Study Notes: A Nanobody Against a FeoA-like Domain

The target is a ferrous iron transporter FeoA-like domain-containing protein, and the sequence shown may be one domain of it. The binder is a nanobody. Every structure and every binding outcome in these notes is computed; none has been measured.

Target sequence: MKTLKATPCGQTVKVVKIENKGPIKRRIMDMGITKGVNIFVRKVAPLGDPIEVTVRGYELSLRKADAESIIVE
Starting nanobody sequence: QVQLQESGGGLVQAGGSLRLSCAASGSISSIFLSGWYRQAPGKEREFVATIFSNGIIYYADSVKGRFTISRDNAKNTVYLQMNSLKPEDTAVYYCAVLVRDEEDEGYYYEYWGQGTQVTVSS

Residues are numbered sequentially along each chain, not by an antibody scheme. In the modelled complex, the starting design leans on the target's Tyr58 with Leu33 (CDR1), Phe47 (framework), and Thr50, Phe52 and Tyr58 (CDR2). Phe52 also reaches the target's Asp30 and Met31, and the binder's Tyr58 reaches Leu60. In CDR3, Arg100 forms a salt bridge with Asp30 while lying close to the like-charged Arg26. Around the target's Arg56 sit Tyr37 (framework), which hydrogen-bonds to its backbone, and Leu98, Tyr108 and Glu110 (CDR3), the last through a salt bridge. Tyr108 also touches Thr34. This design is the first baseline.

1. Problem: Tyr107 lies in CDR3, at the edge of the interface. Is Tyr107→Glu harmful or helpful?
Solution: Helpful, and by a large margin, according to the prediction; Glu107 joins the baseline. Tyr107 makes only marginal contact with the target's Lys35, and Glu107 makes no steady contact at all, so the contacts do not explain the gain. One inference is that a negative charge suits a surface carrying Lys35, Arg26 and Arg56, even without a defined partner.

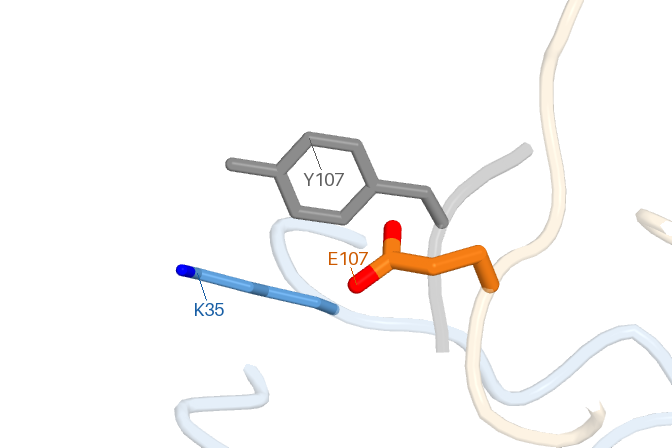
Tyr107→Glu in close-up, with the old side chain gray, the new one orange and the target's Lys35 blue. Here and below, any dashes link polar atoms that lie close in one sampled model; the text counts only contacts that most of the models share.

2. Problem: Tyr108, in CDR3, faces the target's Met29, Asp30 and Thr34. How would you describe the impact of Tyr108→Phe on binding?
Solution: Negative, most likely; the design is predicted to be worse, and Tyr108 stays. Phe108 still touches Met29 and Thr34 but loses the hydrogen bond to Asp30. Phe52 gains contact with Asp30, which evidently does not compensate. The likely reason is the missing hydroxyl, the only difference between the two side chains.

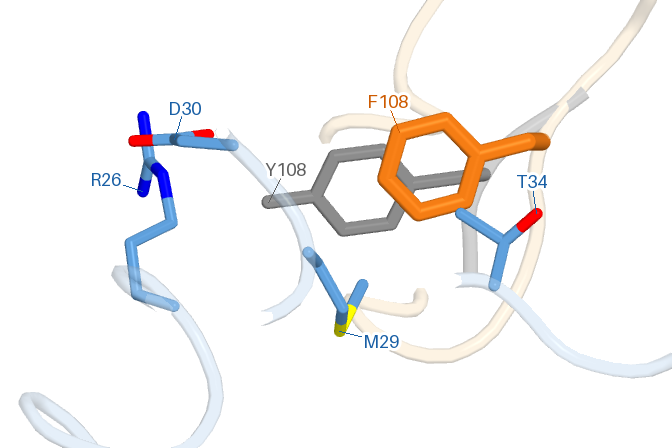
Tyr108→Phe in close-up, with the target's Arg26, Met29, Asp30 and Thr34.

3. Problem: Arg100, in CDR3, pairs with the target's Asp30 beside Arg26. True or false: relative to the baseline, Arg100→Trp would favor binding to the target.
Solution: False; it is predicted to disfavor binding strongly, and Arg100 stays. The model cannot place Trp100 with confidence, so its new contacts cannot be read. A reasonable inference is that Trp, having no positive charge, cannot replace the salt bridge with Asp30.

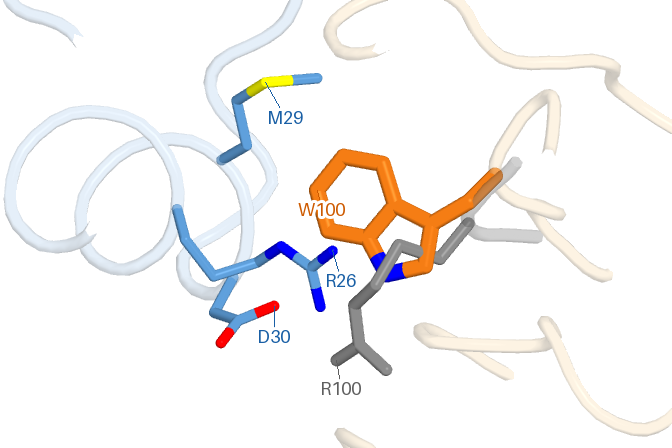
Arg100→Trp in close-up, with the target's Arg26, Met29 and Asp30.

4. Problem: Phe32, in CDR1, rests against the target's Met29 and Asp30. Is Phe32→Arg harmful or helpful?
Solution: Helpful, apparently; the design is predicted to be better, and Arg32 joins the baseline. Arg32 keeps the contact with Asp30 but gives up Met29. Although the charges are opposite, no salt bridge with Asp30 is modelled. The safer inference is that this position does not need a large aromatic ring.

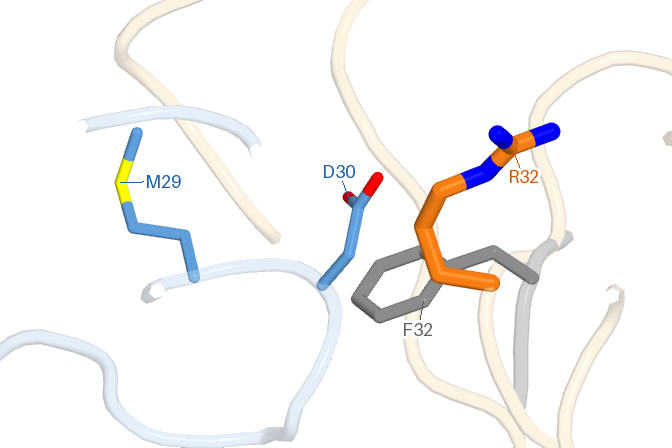
Phe32→Arg in close-up, with the target's Met29 and Asp30.

5. Problem: The baseline's Tyr108 touches Met29, Asp30 and Thr34 and hydrogen-bonds to Asp30. How would you describe the impact of Tyr108→His on binding?
Solution: Negative, most likely; the design is predicted to be worse, and Tyr108 stays. His108 touches only Thr34, to which it also hydrogen-bonds. Met29 and Asp30 are both lost, perhaps because the His ring is smaller than that of Tyr.

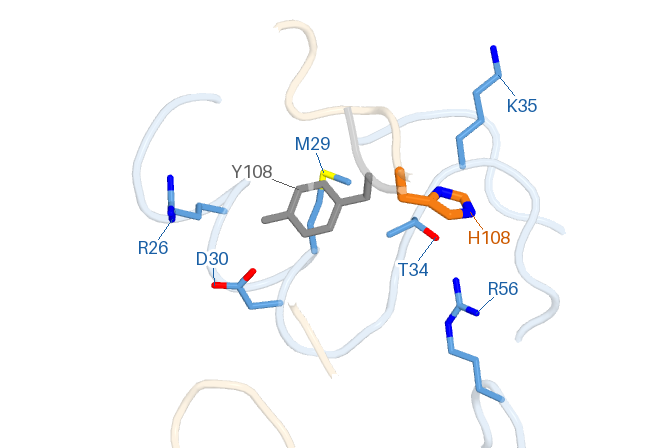
Tyr108→His in close-up, with the target's Arg26, Met29, Asp30, Thr34, Lys35 and Arg56.

6. Problem: Position 32 in CDR1 now holds Arg, lying against the target's Asp30. True or false: relative to the baseline, Arg32→Val would favor binding to the target.
Solution: True, by the prediction; the design ranks better, and Val32 replaces Arg32 in the baseline. Val32 still touches Asp30. It seems that a compact, uncharged side chain is enough here, and that Arg's charge was not essential.

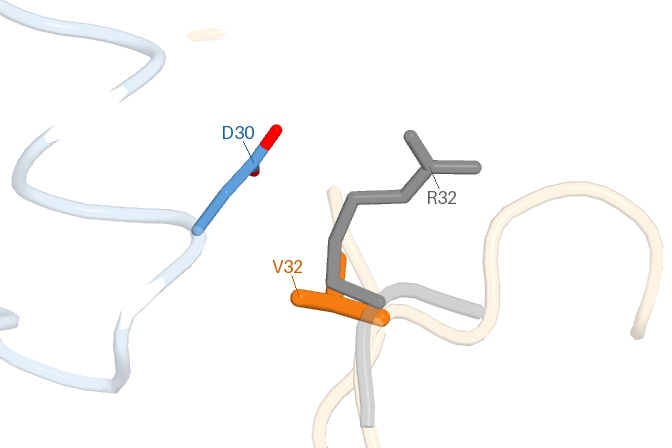
Arg32→Val in close-up, with the target's Asp30.

7. Problem: The baseline now carries Val32 and Glu107. Is Tyr108→Phe harmful or helpful in this setting?
Solution: Harmful, apparently, and by a large margin; Tyr108 stays. As before, Phe108 keeps Met29 and Thr34 and loses the hydrogen bond to Asp30. The lost hydroxyl remains the likely cause, though the contacts do not show why the predicted penalty is larger than in the earlier setting.

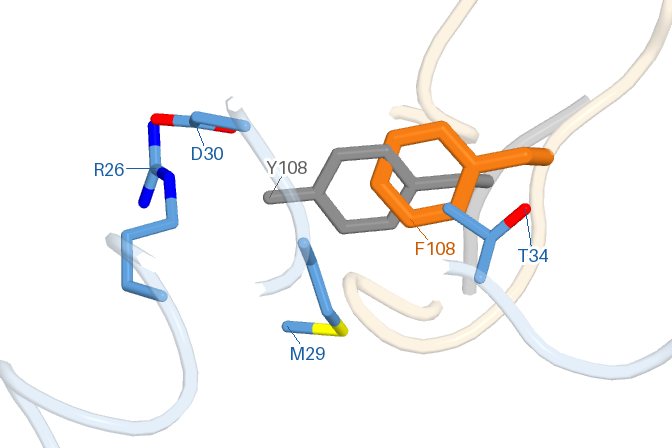
Tyr108→Phe in close-up on the Val32 baseline, with the target's Arg26, Met29, Asp30 and Thr34.

8. Problem: Asn54, in CDR2, has no steady contact with the target. How would you describe the impact of Asn54→Thr on binding?
Solution: Negligible, most likely; the design is predicted to be about equal, and the baseline keeps Asn54. Thr54 has no steady contact either. Elsewhere, Glu105 loses a salt bridge with the target's Arg26 while Glu110 gains further contact with Arg56. Swapping one small polar side chain for another, away from the interface, would be expected to matter little.

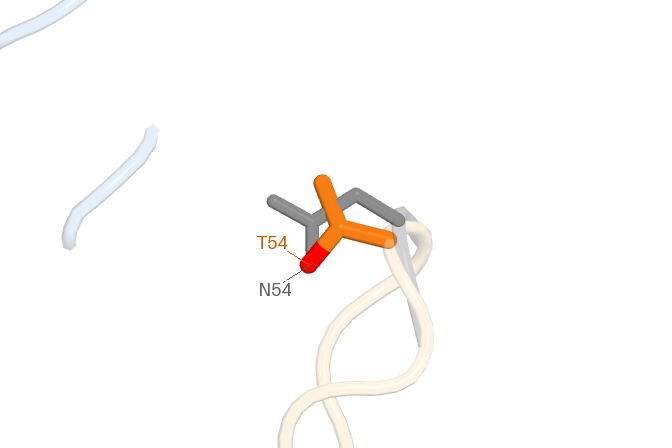
Asn54→Thr in close-up, where no target residue is close enough to be drawn.

9. Problem: Gly106, in CDR3, only grazes the target's Met29. True or false: relative to the baseline, Gly106→Glu would favor binding to the target.
Solution: False; binding is predicted to be about unchanged, and the baseline keeps Gly106. Glu106 does form a salt bridge with the target's Lys25, a sensible pairing of opposite charges. One inference is that an exposed charge pair adds little by itself.

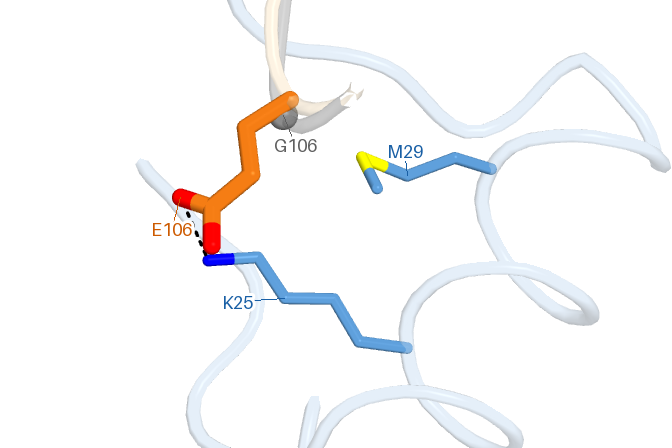
Gly106→Glu in close-up, with the target's Lys25 and Met29.

10. Problem: The binder's Tyr58, in CDR2, touches the target's Tyr58 and Leu60. Is Tyr58→Ile in the binder harmful or helpful?
Solution: Neither, apparently; the prediction is about equal, and the baseline keeps its Tyr58. Ile58 holds on to the target's Tyr58 but loses Leu60, while Tyr37 and Glu110 gain contact with Arg56. A greasy side chain without a ring seems adequate against the target's Tyr58.

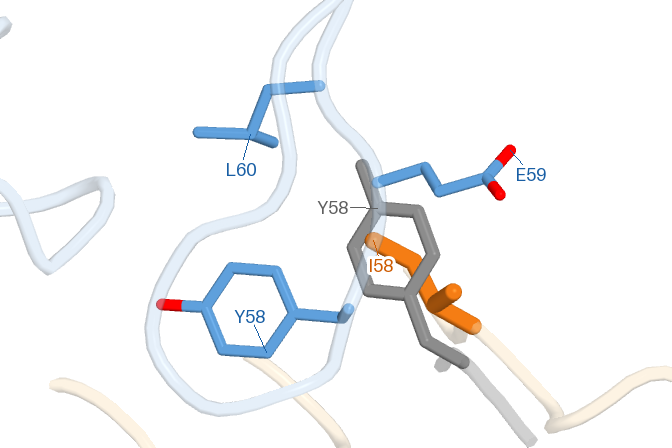
Tyr58→Ile in close-up, with the target's Tyr58, Glu59 and Leu60.

11. Problem: Four interface residues change together, two in CDR2 and two in CDR3. How would you describe the impact of Phe52→Leu + Tyr58→Asp + Leu98→Tyr + Tyr108→Pro on binding?
Solution: Strongly negative, most likely; the baseline stands. In the baseline, Phe52 touches Met31 and the target's Tyr58, the binder's Tyr58 touches the target's Tyr58 and Leu60, Leu98 touches Arg56, and Tyr108 engages Met29, Asp30 and Thr34. None of the four replacements is placed with confidence. Asp and Pro both give up an aromatic ring, which may contribute, but the blame cannot be divided.

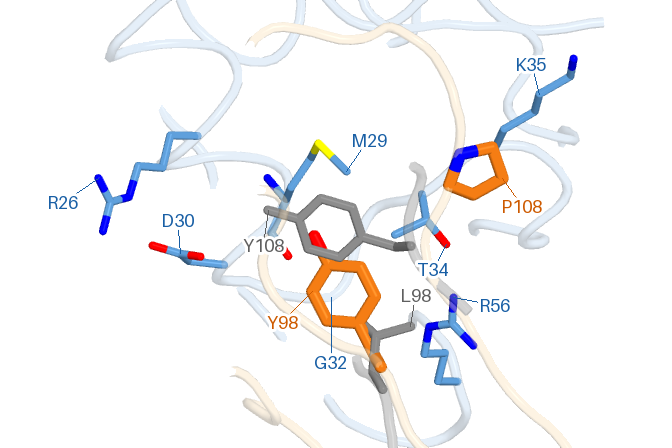
Tyr108→Pro and Leu98→Tyr in close-up, with the target's Arg26, Met29, Asp30, Gly32, Thr34, Lys35 and Arg56.

12. Problem: Position 108 is revisited on the Val32 baseline. True or false: relative to the baseline, Tyr108→His would favor binding to the target.
Solution: False; it is predicted to disfavor binding, and Tyr108 stays. This time His108 keeps Met29, Thr34 and the hydrogen bond to Asp30, so its own contacts do not explain the loss. Around it, the binder's Tyr58 loses Leu60, Leu98 trades Arg56 for Thr34, Tyr37 gains Arg56, and the salt bridge to Arg26 passes from Glu105 to Glu102.

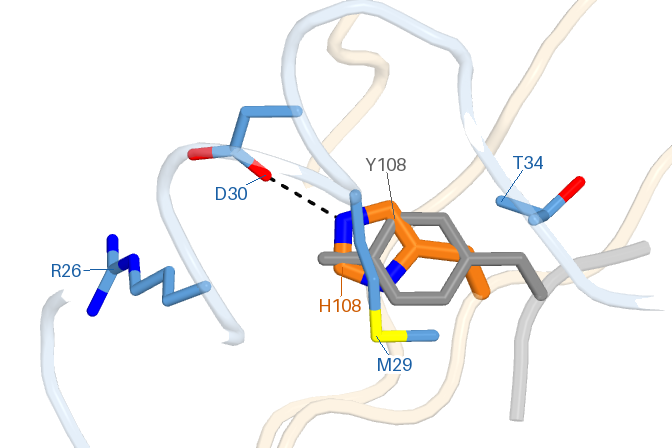
Tyr108→His in close-up on the Val32 baseline, with the target's Arg26, Met29, Asp30 and Thr34.

13. Problem: Two CDR1 and two CDR2 residues change together. Is Ile28→Thr + Val32→Ile + Asn54→Thr + Tyr58→Leu harmful or helpful?
Solution: Neither, apparently; the design is predicted to be about equal, and the baseline stands. Positions 28 and 54 have no steady target contact before or after. Ile32 keeps Asp30, as Val32 does. Leu58 keeps the target's Tyr58 but drops Leu60, and Tyr37 gains contact with Arg56. The swaps at 32 and 58 leave greasy side chains in place, which may be why little changes.

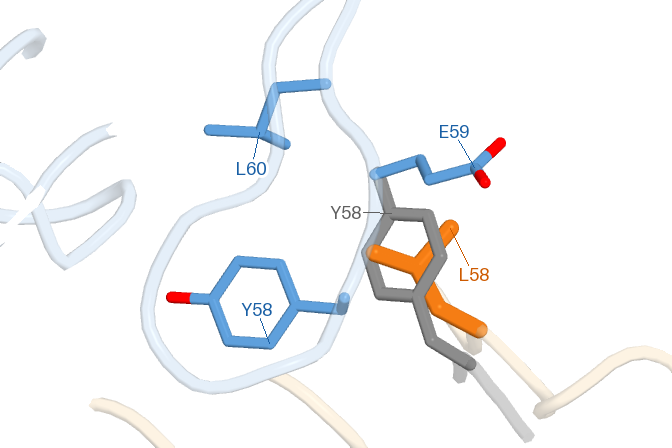
Tyr58→Leu in close-up, with the target's Tyr58, Glu59 and Leu60.

14. Problem: Another foursome spans CDR2 and CDR3. How would you describe the impact of Thr50→Val + Phe52→Leu + Gly106→Ala + Tyr108→Arg on binding?
Solution: Strongly negative, most likely; the baseline stands. Val50 still touches the target's Tyr58, but Leu52 loses that residue and keeps only Met31. Ala106 makes marginal contact with Lys25 and Met29. Arg108 keeps Met29 and Thr34 without the hydrogen bond to Asp30. Adding positive charge near Lys25 and Arg26 may hurt, but this set cannot isolate it.

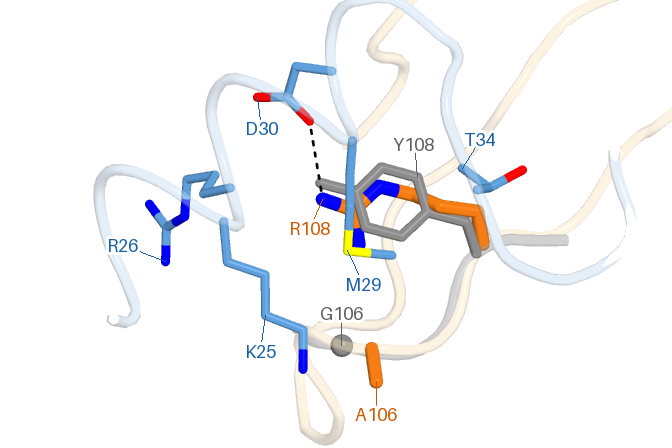
Tyr108→Arg and Gly106→Ala in close-up, with the target's Lys25, Arg26, Met29, Asp30 and Thr34.

15. Problem: Position 108 is tested alone with another charged side chain. True or false: relative to the baseline, Tyr108→Lys would favor binding to the target.
Solution: False; it is predicted to disfavor binding strongly, and Tyr108 stays. Lys108 keeps Met29 and Thr34 but loses the hydrogen bond to Asp30, and Glu105 loses its salt bridge with Arg26. Lys brings a positive charge near Arg26 and has no aromatic ring; either could account for the drop.

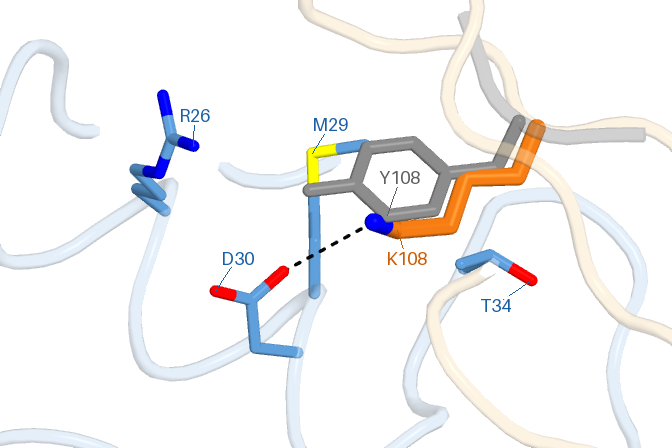
Tyr108→Lys in close-up, with the target's Arg26, Met29, Asp30 and Thr34.

16. Problem: One CDR1, one CDR2 and two CDR3 residues change together. Is Ile28→Thr + Tyr58→Leu + Gly106→Glu + Tyr108→Phe harmful or helpful?
Solution: Helpful, apparently; the design is predicted to be better, and all four mutations join the baseline. Thr28, like Ile28, has no steady contact. Leu58 keeps the target's Tyr58 but not Leu60. Glu106 forms a salt bridge with Lys25 and touches Met29. Phe108 keeps Met29 and Thr34 without the hydrogen bond to Asp30, and Tyr37 gains contact with Arg56. Gly106→Glu alone was neutral and Tyr108→Phe alone was harmful, so the gain appears to belong to the combination, and the contacts do not show how it arises.

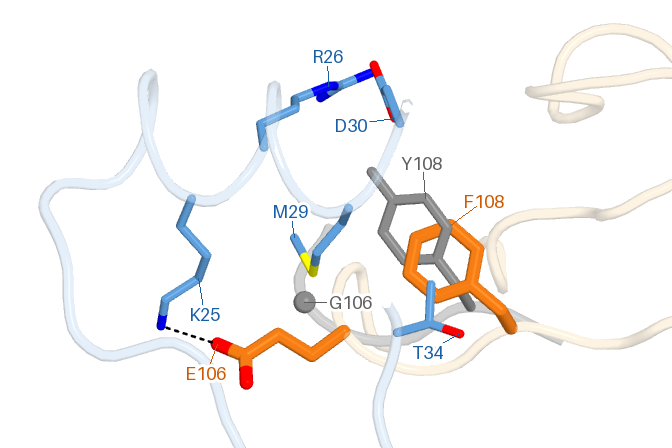
Tyr108→Phe and Gly106→Glu in close-up, with the target's Lys25, Arg26, Met29, Asp30 and Thr34.

This last design is the overall best, predicted to be far better than the start. It carries Ile28→Thr, Phe32→Val, Tyr58→Leu, Gly106→Glu, Tyr107→Glu and Tyr108→Phe.

Final nanobody sequence: QVQLQESGGGLVQAGGSLRLSCAASGSTSSIVLSGWYRQAPGKEREFVATIFSNGIILYADSVKGRFTISRDNAKNTVYLQMNSLKPEDTAVYYCAVLVRDEEDEEEFYEYWGQGTQVTVSS

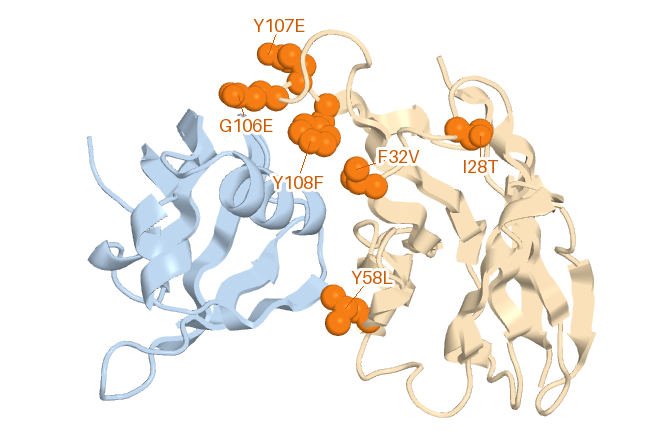
The whole final complex, with the target pale blue, the binder pale orange and the side chains that differ from the start shown as orange spheres.

What this target wants from a binder

The predictions favor a greasy cluster around the target's Tyr58, formed by Leu33, Phe47, Thr50, Phe52 and position 58. At 58, Ile or Leu serves about as well as Tyr. Phe52 is best kept, though Leu there was tried only within failing groups.

Acidic side chains suit the target's basic rim: Glu105 pairs with Arg26, Glu106 with Lys25 and Glu110 with Arg56. Glu107 brings the clearest single gain despite lacking a steady contact, whereas Glu106 shows no benefit alone. Arg100 is the useful exception, since it meets Asp30; Trp is a poor substitute.

Position 32 favors a compact greasy residue such as Val over Arg or Phe. Position 108 wants an aromatic ring: Tyr is the safest single choice, and Phe pays off only in the final combination. Lys is strongly disfavored there, Arg and Pro appear only in failing groups, and His falls short even when it keeps Tyr's contacts.